Q: The target is a response regulatory domain-containing protein from Alphaproteobacteria.

Target sequence: MADRPYRVFIVDDDFLIVEYLRDAVEDLGLTVAGTAATADDATRLTLETRPDIVLMDVRLRGNGDGVDAARSIHAELDVPIIFITGSNEPQTLERINQDCPRAVLIKPITPDQLHTVLRDTLD

Starting minibinder sequence: SDVELFEELIHSVSTSQQILLLIMYKADKRIKATGSGDAKELYANAKIGQDELLKIRAVLYKVLAEARKAEQ

Computed backbone of the complex, before any changes:
């Protein structure tokens, strides 16, 4: 039935974290559609590649953060976004929840957490 | 401010924890593939570091909560 695996887009400005997420995603038999390190690239490339799901780091370098990128993406594409954050700041969590995210994960992300959220979102 | 300082420290600890999880993830794959004793030792040592960072993170969240309360 599925001639291609589901496609995951990864947004994080830390190369080692991207490597970790890529390995975990591919080990599940999923495909990494692309990666981005800034909000502008995340928005542009997600809309170009049209993935099945986005893993979105909140804290990004440059103009805007992951919440800004998610808002821009959702203006044009109905894709589930899983937010990843390094802290549970109340103001940041409030902004995240205004975008109606699929889930919010607090770093560090274990393989089991990632597997569960991806399975639940893609089913 | 104290809040900003503790938030940055938590971010740094979280980054360090993620790096240790990457090491553990790669070691676990080698253990499952070959049963390597070196990989088992690497996993165990990285887990010790992860457990210590967890303790530091718990303290940082406690003092951050106190700092946020003081700024109300």
């Amino acid at each position: 039935m599925a001639d291609r695996p589901y496609r995951v887009f990864i947004v994080d400005d830390d190369f080692l974290i991207v490597e970790y997420l890529r390995d975990a995603v591919e080990d599940l038999g999923l495909t990494v559609a692309g990666t981005a390190a800034t909000a502008d690239d995340a928005t542009r490339l997600t809309l170009e590649t049209r993935p099945d799901i986005v893993l979105m780091d909140v804290r990004l370098r440059g103009n805007g953060d992951g919440v800004d990128a998610a808002r821009s993406i959702h203006a044009e594409l109905d894709v589930p976004i899983i937010f990843i954050t390094g802290s549970n700041e109340p103001q940041t969590l409030e902004r995240i929840n205004q975008d109606c995210p699929r889930a919010v994960l607090i770093k560090p992300i274990t393989p089991d957490q990632l597997h569960t959220v991806l399975r639940d979102t893609l089913d | 401010s104290d809040v900003e300082l503790f938030e940055e420290l938590i971010h740094s600890v979280s980054t360090s924890q993620q790096i240790l999880l990457l090491i553990m993830y790669k070691a676990d794959k080698r253990i499952k593939a070959t049963g390597s004793g070196d990989a088992k030792e690497l996993y165990a040592n990285a887990k010790i570091g992860q457990d210590e960072l967890l303790k530091i993170r718990a303290v940082l969240y406690k003092v951050l909560a106190e700092a946020r309360k003081a700024e109300q």

A: All structures and outcomes here come from computed predictions, not from measurements of binding.

Q: Might the variant with E to H at position 7 and Q to L at position 17 be expected to bind the target more poorly?

A: No; predicted binding is similar. On the binder's first helix, H7 removes a negative charge near target E89 and adds a hydrogen bond to target S87, while L17 rests on target P108 as the glutamine does. Together they bring no net gain, so the starting design remains the current lead.

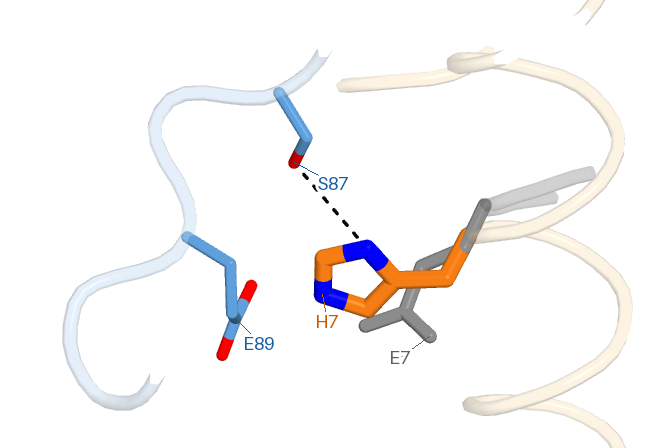
E to H at position 7, with the old side chain gray, the new one orange, and target S87 and E89 blue. These views use one predicted model apiece and draw its polar contacts as dashes; a bond that most other predictions lack is treated as absent in the text.

Q: Does K to R at position 29 make a better or a worse binder?

A: Neither; it is predicted to stay comparable. The lysine forms a salt bridge with target D27, and the arginine reaches both D23 and D27. The extra pairing may be worth little where water competes for the charges. K29 stays.

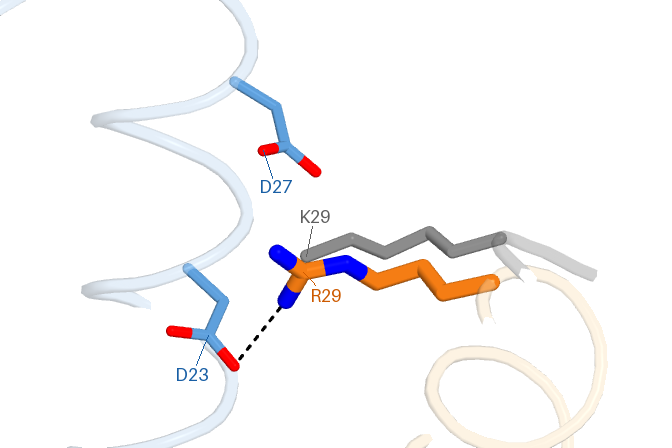
K to R at position 29, with target D23 and D27.

Q: Does the variant with L to S at position 21 bind less or more avidly than the current lead?

A: Less avidly, by prediction. Binder L21 lies against target P108 and T110. The serine variant cannot be placed reliably on the target, so its contacts are unknown, but such a short side chain probably leaves that surface uncovered. The leucine is kept.

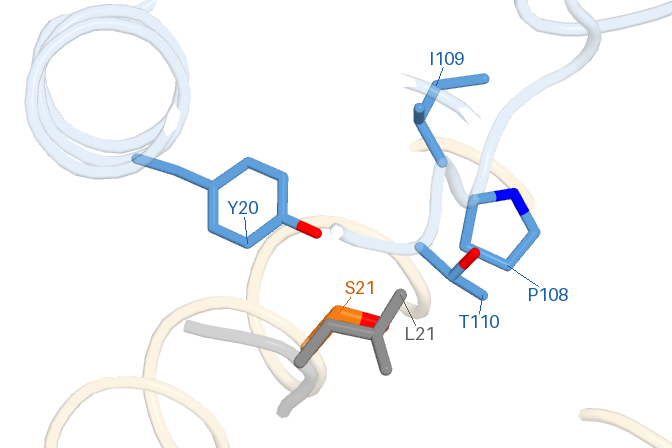
L to S at position 21, with target Y20, P108, I109 and T110.

Q: Characterise the binding outcome of Q to I at position 18.

A: Impaired binding is predicted. Binder Q18 fits among target I17, Y20 and P108 and hydrogen-bonds to the backbone of target I109. No dependable bound arrangement emerges with isoleucine. Its side chain cannot form that bond, which plausibly explains the loss, and Q18 stays.

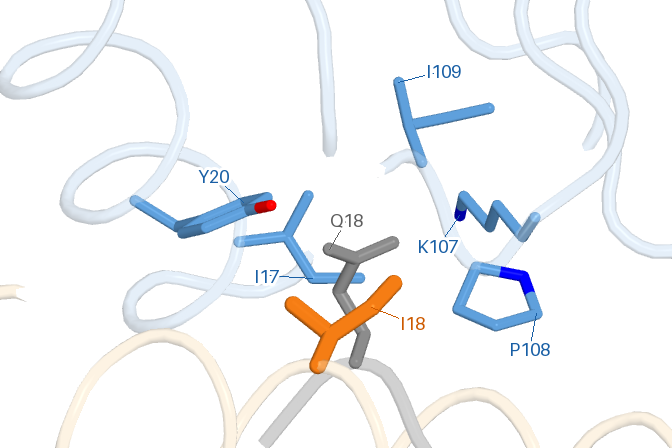
Q to I at position 18, with target I17, Y20, P108 and I109.

Q: Is the variant with Q to L at position 17 and Y to M at position 25 a downgrade from the current lead?

A: No, essentially a lateral move in the predictions. Binder L17 still meets target P108. Binder Y25 touches target Y20, D23, A24 and P111 and hydrogen-bonds to D27, whereas methionine keeps only Y20 and P111. Binder E7 also loses its packing against target E89, and binder K26 its salt bridge to target D23. The contacts do not explain why these losses are tolerated. Neither replacement is kept.

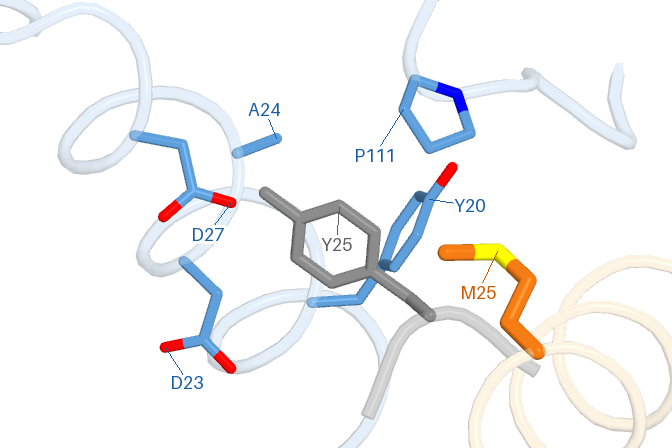
Y to M at position 25, with target Y20, D23, A24, D27 and P111.

Q: Might Q to W at position 17 be expected to weaken binding?

A: Yes, poorer binding is expected. Binder Q17 sits against target P108, and with tryptophan the binder's placement becomes uncertain. Since leucine is tolerated here in two paired variants, the likely problem is the bulk of the rings more than the loss of polarity. The current lead stands.

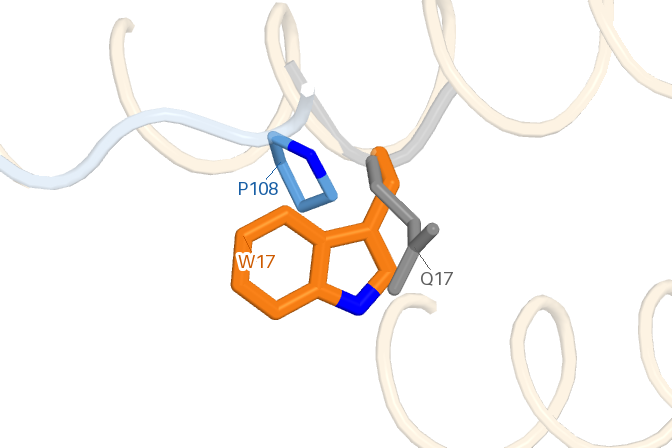
Q to W at position 17, with target P108.

Q: Does L to Y at position 22 turn this into a better or a worse binder?

A: A far better binder, according to the prediction. The leucine contacts target L16 and Y20. The tyrosine lies along target E19, Y20 and D23 and hydrogen-bonds to D23, so a ring tipped with a hydroxyl appears to suit this partly aromatic, partly acidic helix face. Binder L21 also gains contact with target Y20, while binder K26 gives up its salt bridge to target D23. This variant becomes the current lead.

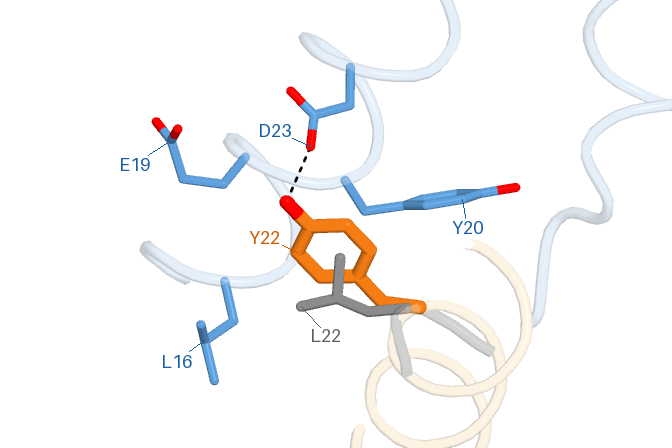
L to Y at position 22, with target L16, E19, Y20 and D23.

Q: With Y to F at position 25, is binding less or more avid than in the current lead?

A: Less avid, as modelled. Phenylalanine still touches target Y20, D23 and P111, but loses A24 and, lacking the hydroxyl, the hydrogen bond to D27. Binder L21 also parts from target Y20. The hydroxyl seems useful for seating this ring, although the earlier methionine variant suggests the bond is not needed in every setting. Y25 is retained.

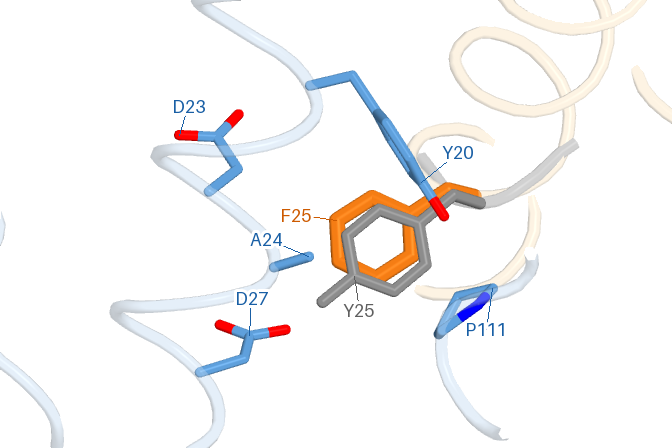
Y to F at position 25, with target Y20, D23, A24, D27 and P111.

Q: Characterise the outcome of H to Q at position 11 together with Y to V at position 22.

A: Predicted binding is impaired. Binder Q11 keeps the histidine's contact with target R59 and adds packing and a backbone hydrogen bond at target G86. Binder V22 reaches only target Y20, losing E19 and D23. Elsewhere, binder R68 gains a salt bridge to target E89, but binder S14, Q18 and I19 lose contact with target K107, Y20 and L16, respectively. Removing the tyrosine is a plausible cause, though the two effects cannot be separated. Both replacements are dropped.

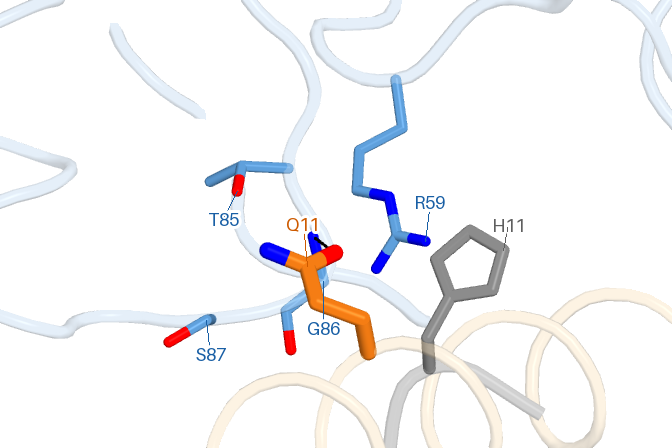
H to Q at position 11, with target R59, T85, G86 and S87.

Q: Should S to Y at position 14 be considered a downgrade?

A: Yes, a predicted downgrade. The serine hydrogen-bonds to the backbone of G86 in a target loop. Tyrosine keeps the packing against target G86 and K107 and adds P108, but loses that bond. Binder E7, I10 and L21 also lose packing against target E89, S87 and Y20, respectively, suggesting that the large ring shifts the helix. S14 stays.

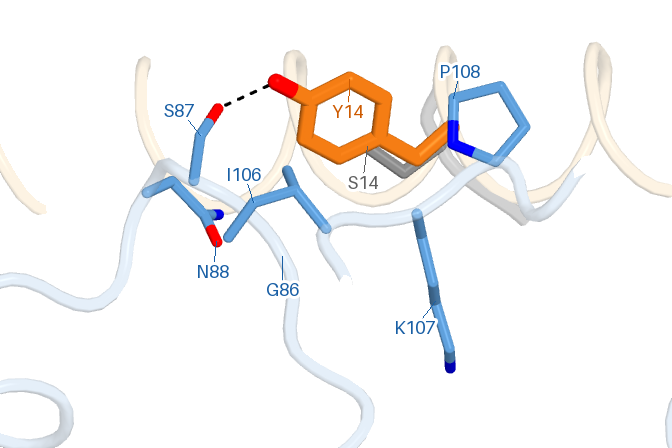
S to Y at position 14, with target G86, S87, K107 and P108.

Q: Might the variant with E to D at position 8 and T to N at position 15 bind more poorly?

A: No; it is expected to bind far better. Binder D8 preserves the salt bridge to target R59 with a shorter side chain. Where the threonine only grazes target D14 and I17, binder N15 settles against I17 and hydrogen-bonds to target K107. Binder K26 regains its bridge to target D23, while binder S14 loses contact with target K107. The new hydrogen bond may contribute, but the credit belongs to the pair, and both enter the current lead.

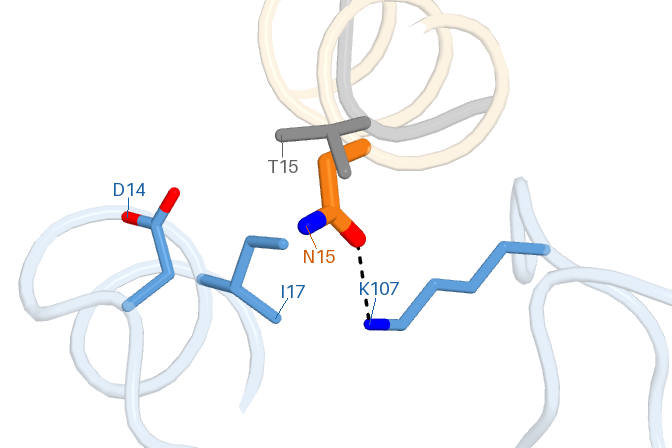
T to N at position 15, with target D14, I17 and K107.

Q: Is the binder better or worse with A to V at position 67?

A: Neither; computed binding stays comparable. This position is on the binder's second helix, and neither side chain makes lasting contact with the target, so the added bulk presumably has nothing to act on. A67 remains.

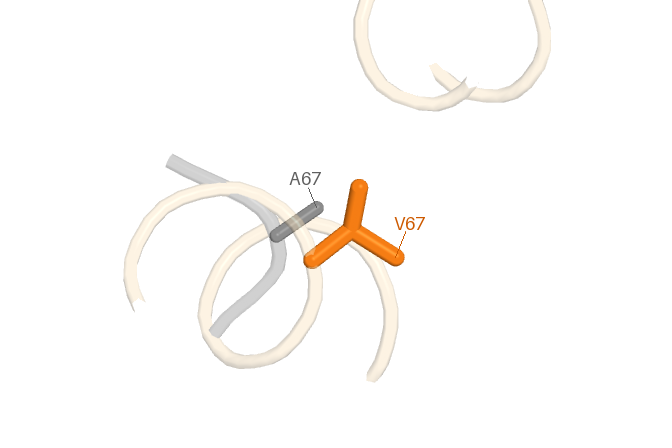
A to V at position 67, with no target residue near enough to draw.

Q: Does the variant with N to L at position 15 and Y to H at position 25 bind less or more avidly than the current lead?

A: Far less avidly, in the prediction. Binder L15 touches target K107 but cannot hydrogen-bond to it, and leaves target I17. Binder H25 keeps the bond to target D27, yet loses the tyrosine's packing against Y20, D23, A24 and P111 and its bond to the D23 backbone. Binder Y22 also lets go of target D23, and binder L21 of target Y20, though binder S14 regains target K107. Either replacement or both could be responsible, and neither is kept.

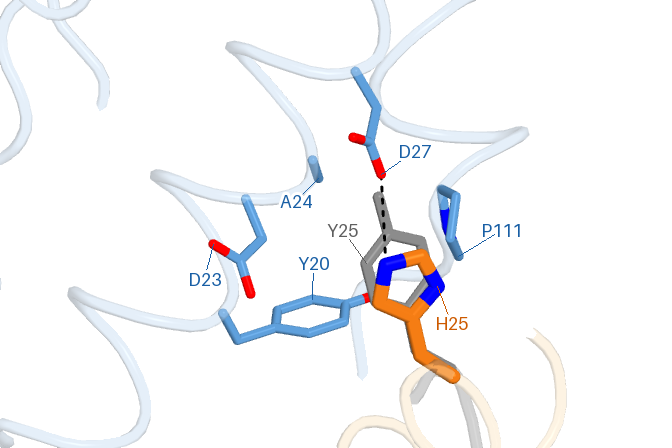
Y to H at position 25, with target Y20, D23, A24, D27 and P111.

Q: Characterise the binding outcome of Y to E at position 61.

A: Impaired binding is expected. From the second helix, binder Y61 hydrogen-bonds to the backbone of target N88. Glutamate finds no stable partner, perhaps because it is shorter and brings a negative charge toward the loop bearing target E89. A new bond from binder R57 to the backbone of target G86 does not compensate, so Y61 stays.

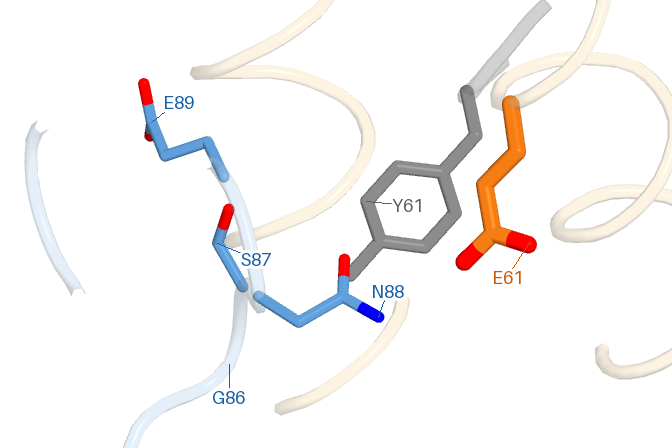
Y to E at position 61, with target G86, S87, N88 and E89.

Q: Is Q to A at position 17 a downgrade from the current lead?

A: No, a predicted upgrade. Alanine keeps the contact with target P108. Binder R57 gains a hydrogen bond to the backbone of target G86 and binder R68 reaches target Q91, while binder K26 loses its bridge to target D23. A small side chain may let both helices settle closer, which would also fit the setback with tryptophan. A17 joins the current lead.

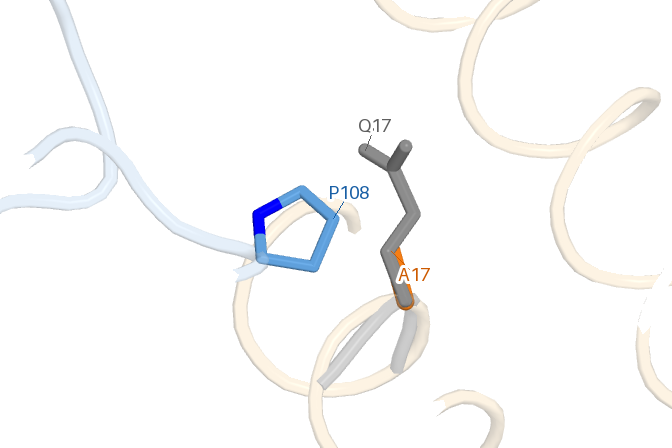
Q to A at position 17, with target P108.

Q: Might the variant with S to D at position 14 be expected to bind more poorly?

A: Yes, far poorer binding is expected. The aspartate still touches target G86 but loses the serine's hydrogen bond to its backbone. Binder H11 and R57 lose their contacts with that glycine too, and binder I10 leaves target S87. Taken with the tyrosine result, this suggests a tight site that accommodates neither bulk nor negative charge. The serine is kept.

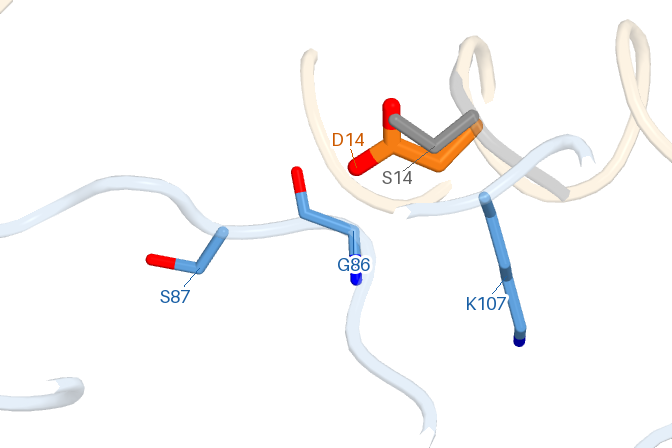
S to D at position 14, with target G86, S87 and K107.

Q: Does L to Q at position 21 give a better or a worse binder?

A: Neither; modelled binding is comparable. Glutamine keeps target T110 but loses Y20 and P108. Meanwhile, binder Q50 picks up target P108, and binder Y25 bonds to the backbone of target D23. Given the poorer result with serine, size may matter more here than hydrophobicity. L21 remains.

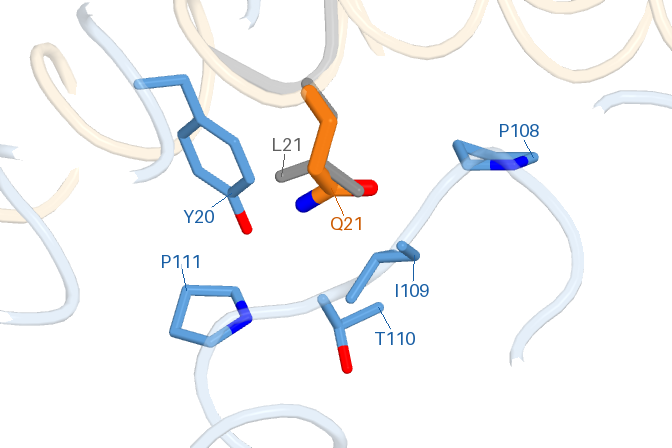
L to Q at position 21, with target Y20, P108 and T110.

Q: With L to V at position 64, does the variant bind less or more avidly than the current lead?

A: About equally avidly, by prediction. Both side chains rest on target E89 from the second helix. Binder H11 gains a hydrogen bond to target R59 and contact with S87, binder Y25 trades target A24 for a bond to the D23 backbone, and binder R57 loses its bond to target G86. These shifts may roughly cancel, and L64 stays.

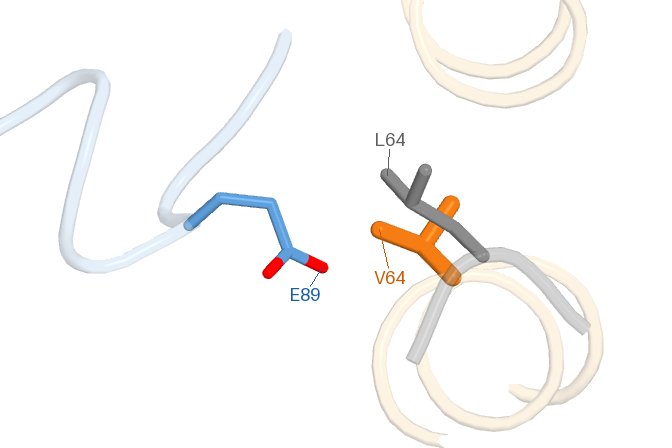
L to V at position 64, with target E89.

Q: Which design ranks best overall?

A: The one carrying E to D at position 8, T to N at position 15, Q to A at position 17 and L to Y at position 22. It is predicted to bind far better than the start, with a confidently modelled interface.

Final sequence: SDVELFEDLIHSVSNSAQILLYIMYKADKRIKATGSGDAKELYANAKIGQDELLKIRAVLYKVLAEARKAEQ

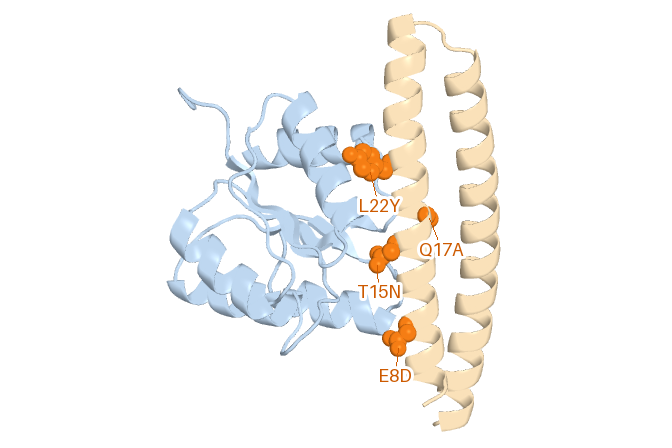
The whole final complex, with the target pale blue, the binder pale orange, and side chains that differ from the start as orange spheres.

Q: What does this target want from a binder?

A: The predictions favor a first helix that meets the target's loops with compact or hydrogen-bonding side chains: serine at 14 for the backbone of target G86, glutamine at 18 for the backbone of target I109, and alanine at 17 against target P108. As a pair, they favor aspartate at 8 facing target R59 and asparagine at 15 facing target K107.

Along the target's helix, they favor tyrosines at binder positions 22 and 25, which cover target Y20 and bond to D23 and D27, beside leucine or the similarly sized glutamine at binder position 21. From the second helix, tyrosine at 61 holds target N88, with binder R57 bonding to loop backbone nearby.

They disfavor bulk or negative charge at binder position 14, tryptophan at 17, isoleucine at 18, serine at 21, phenylalanine at 25 and glutamate at 61.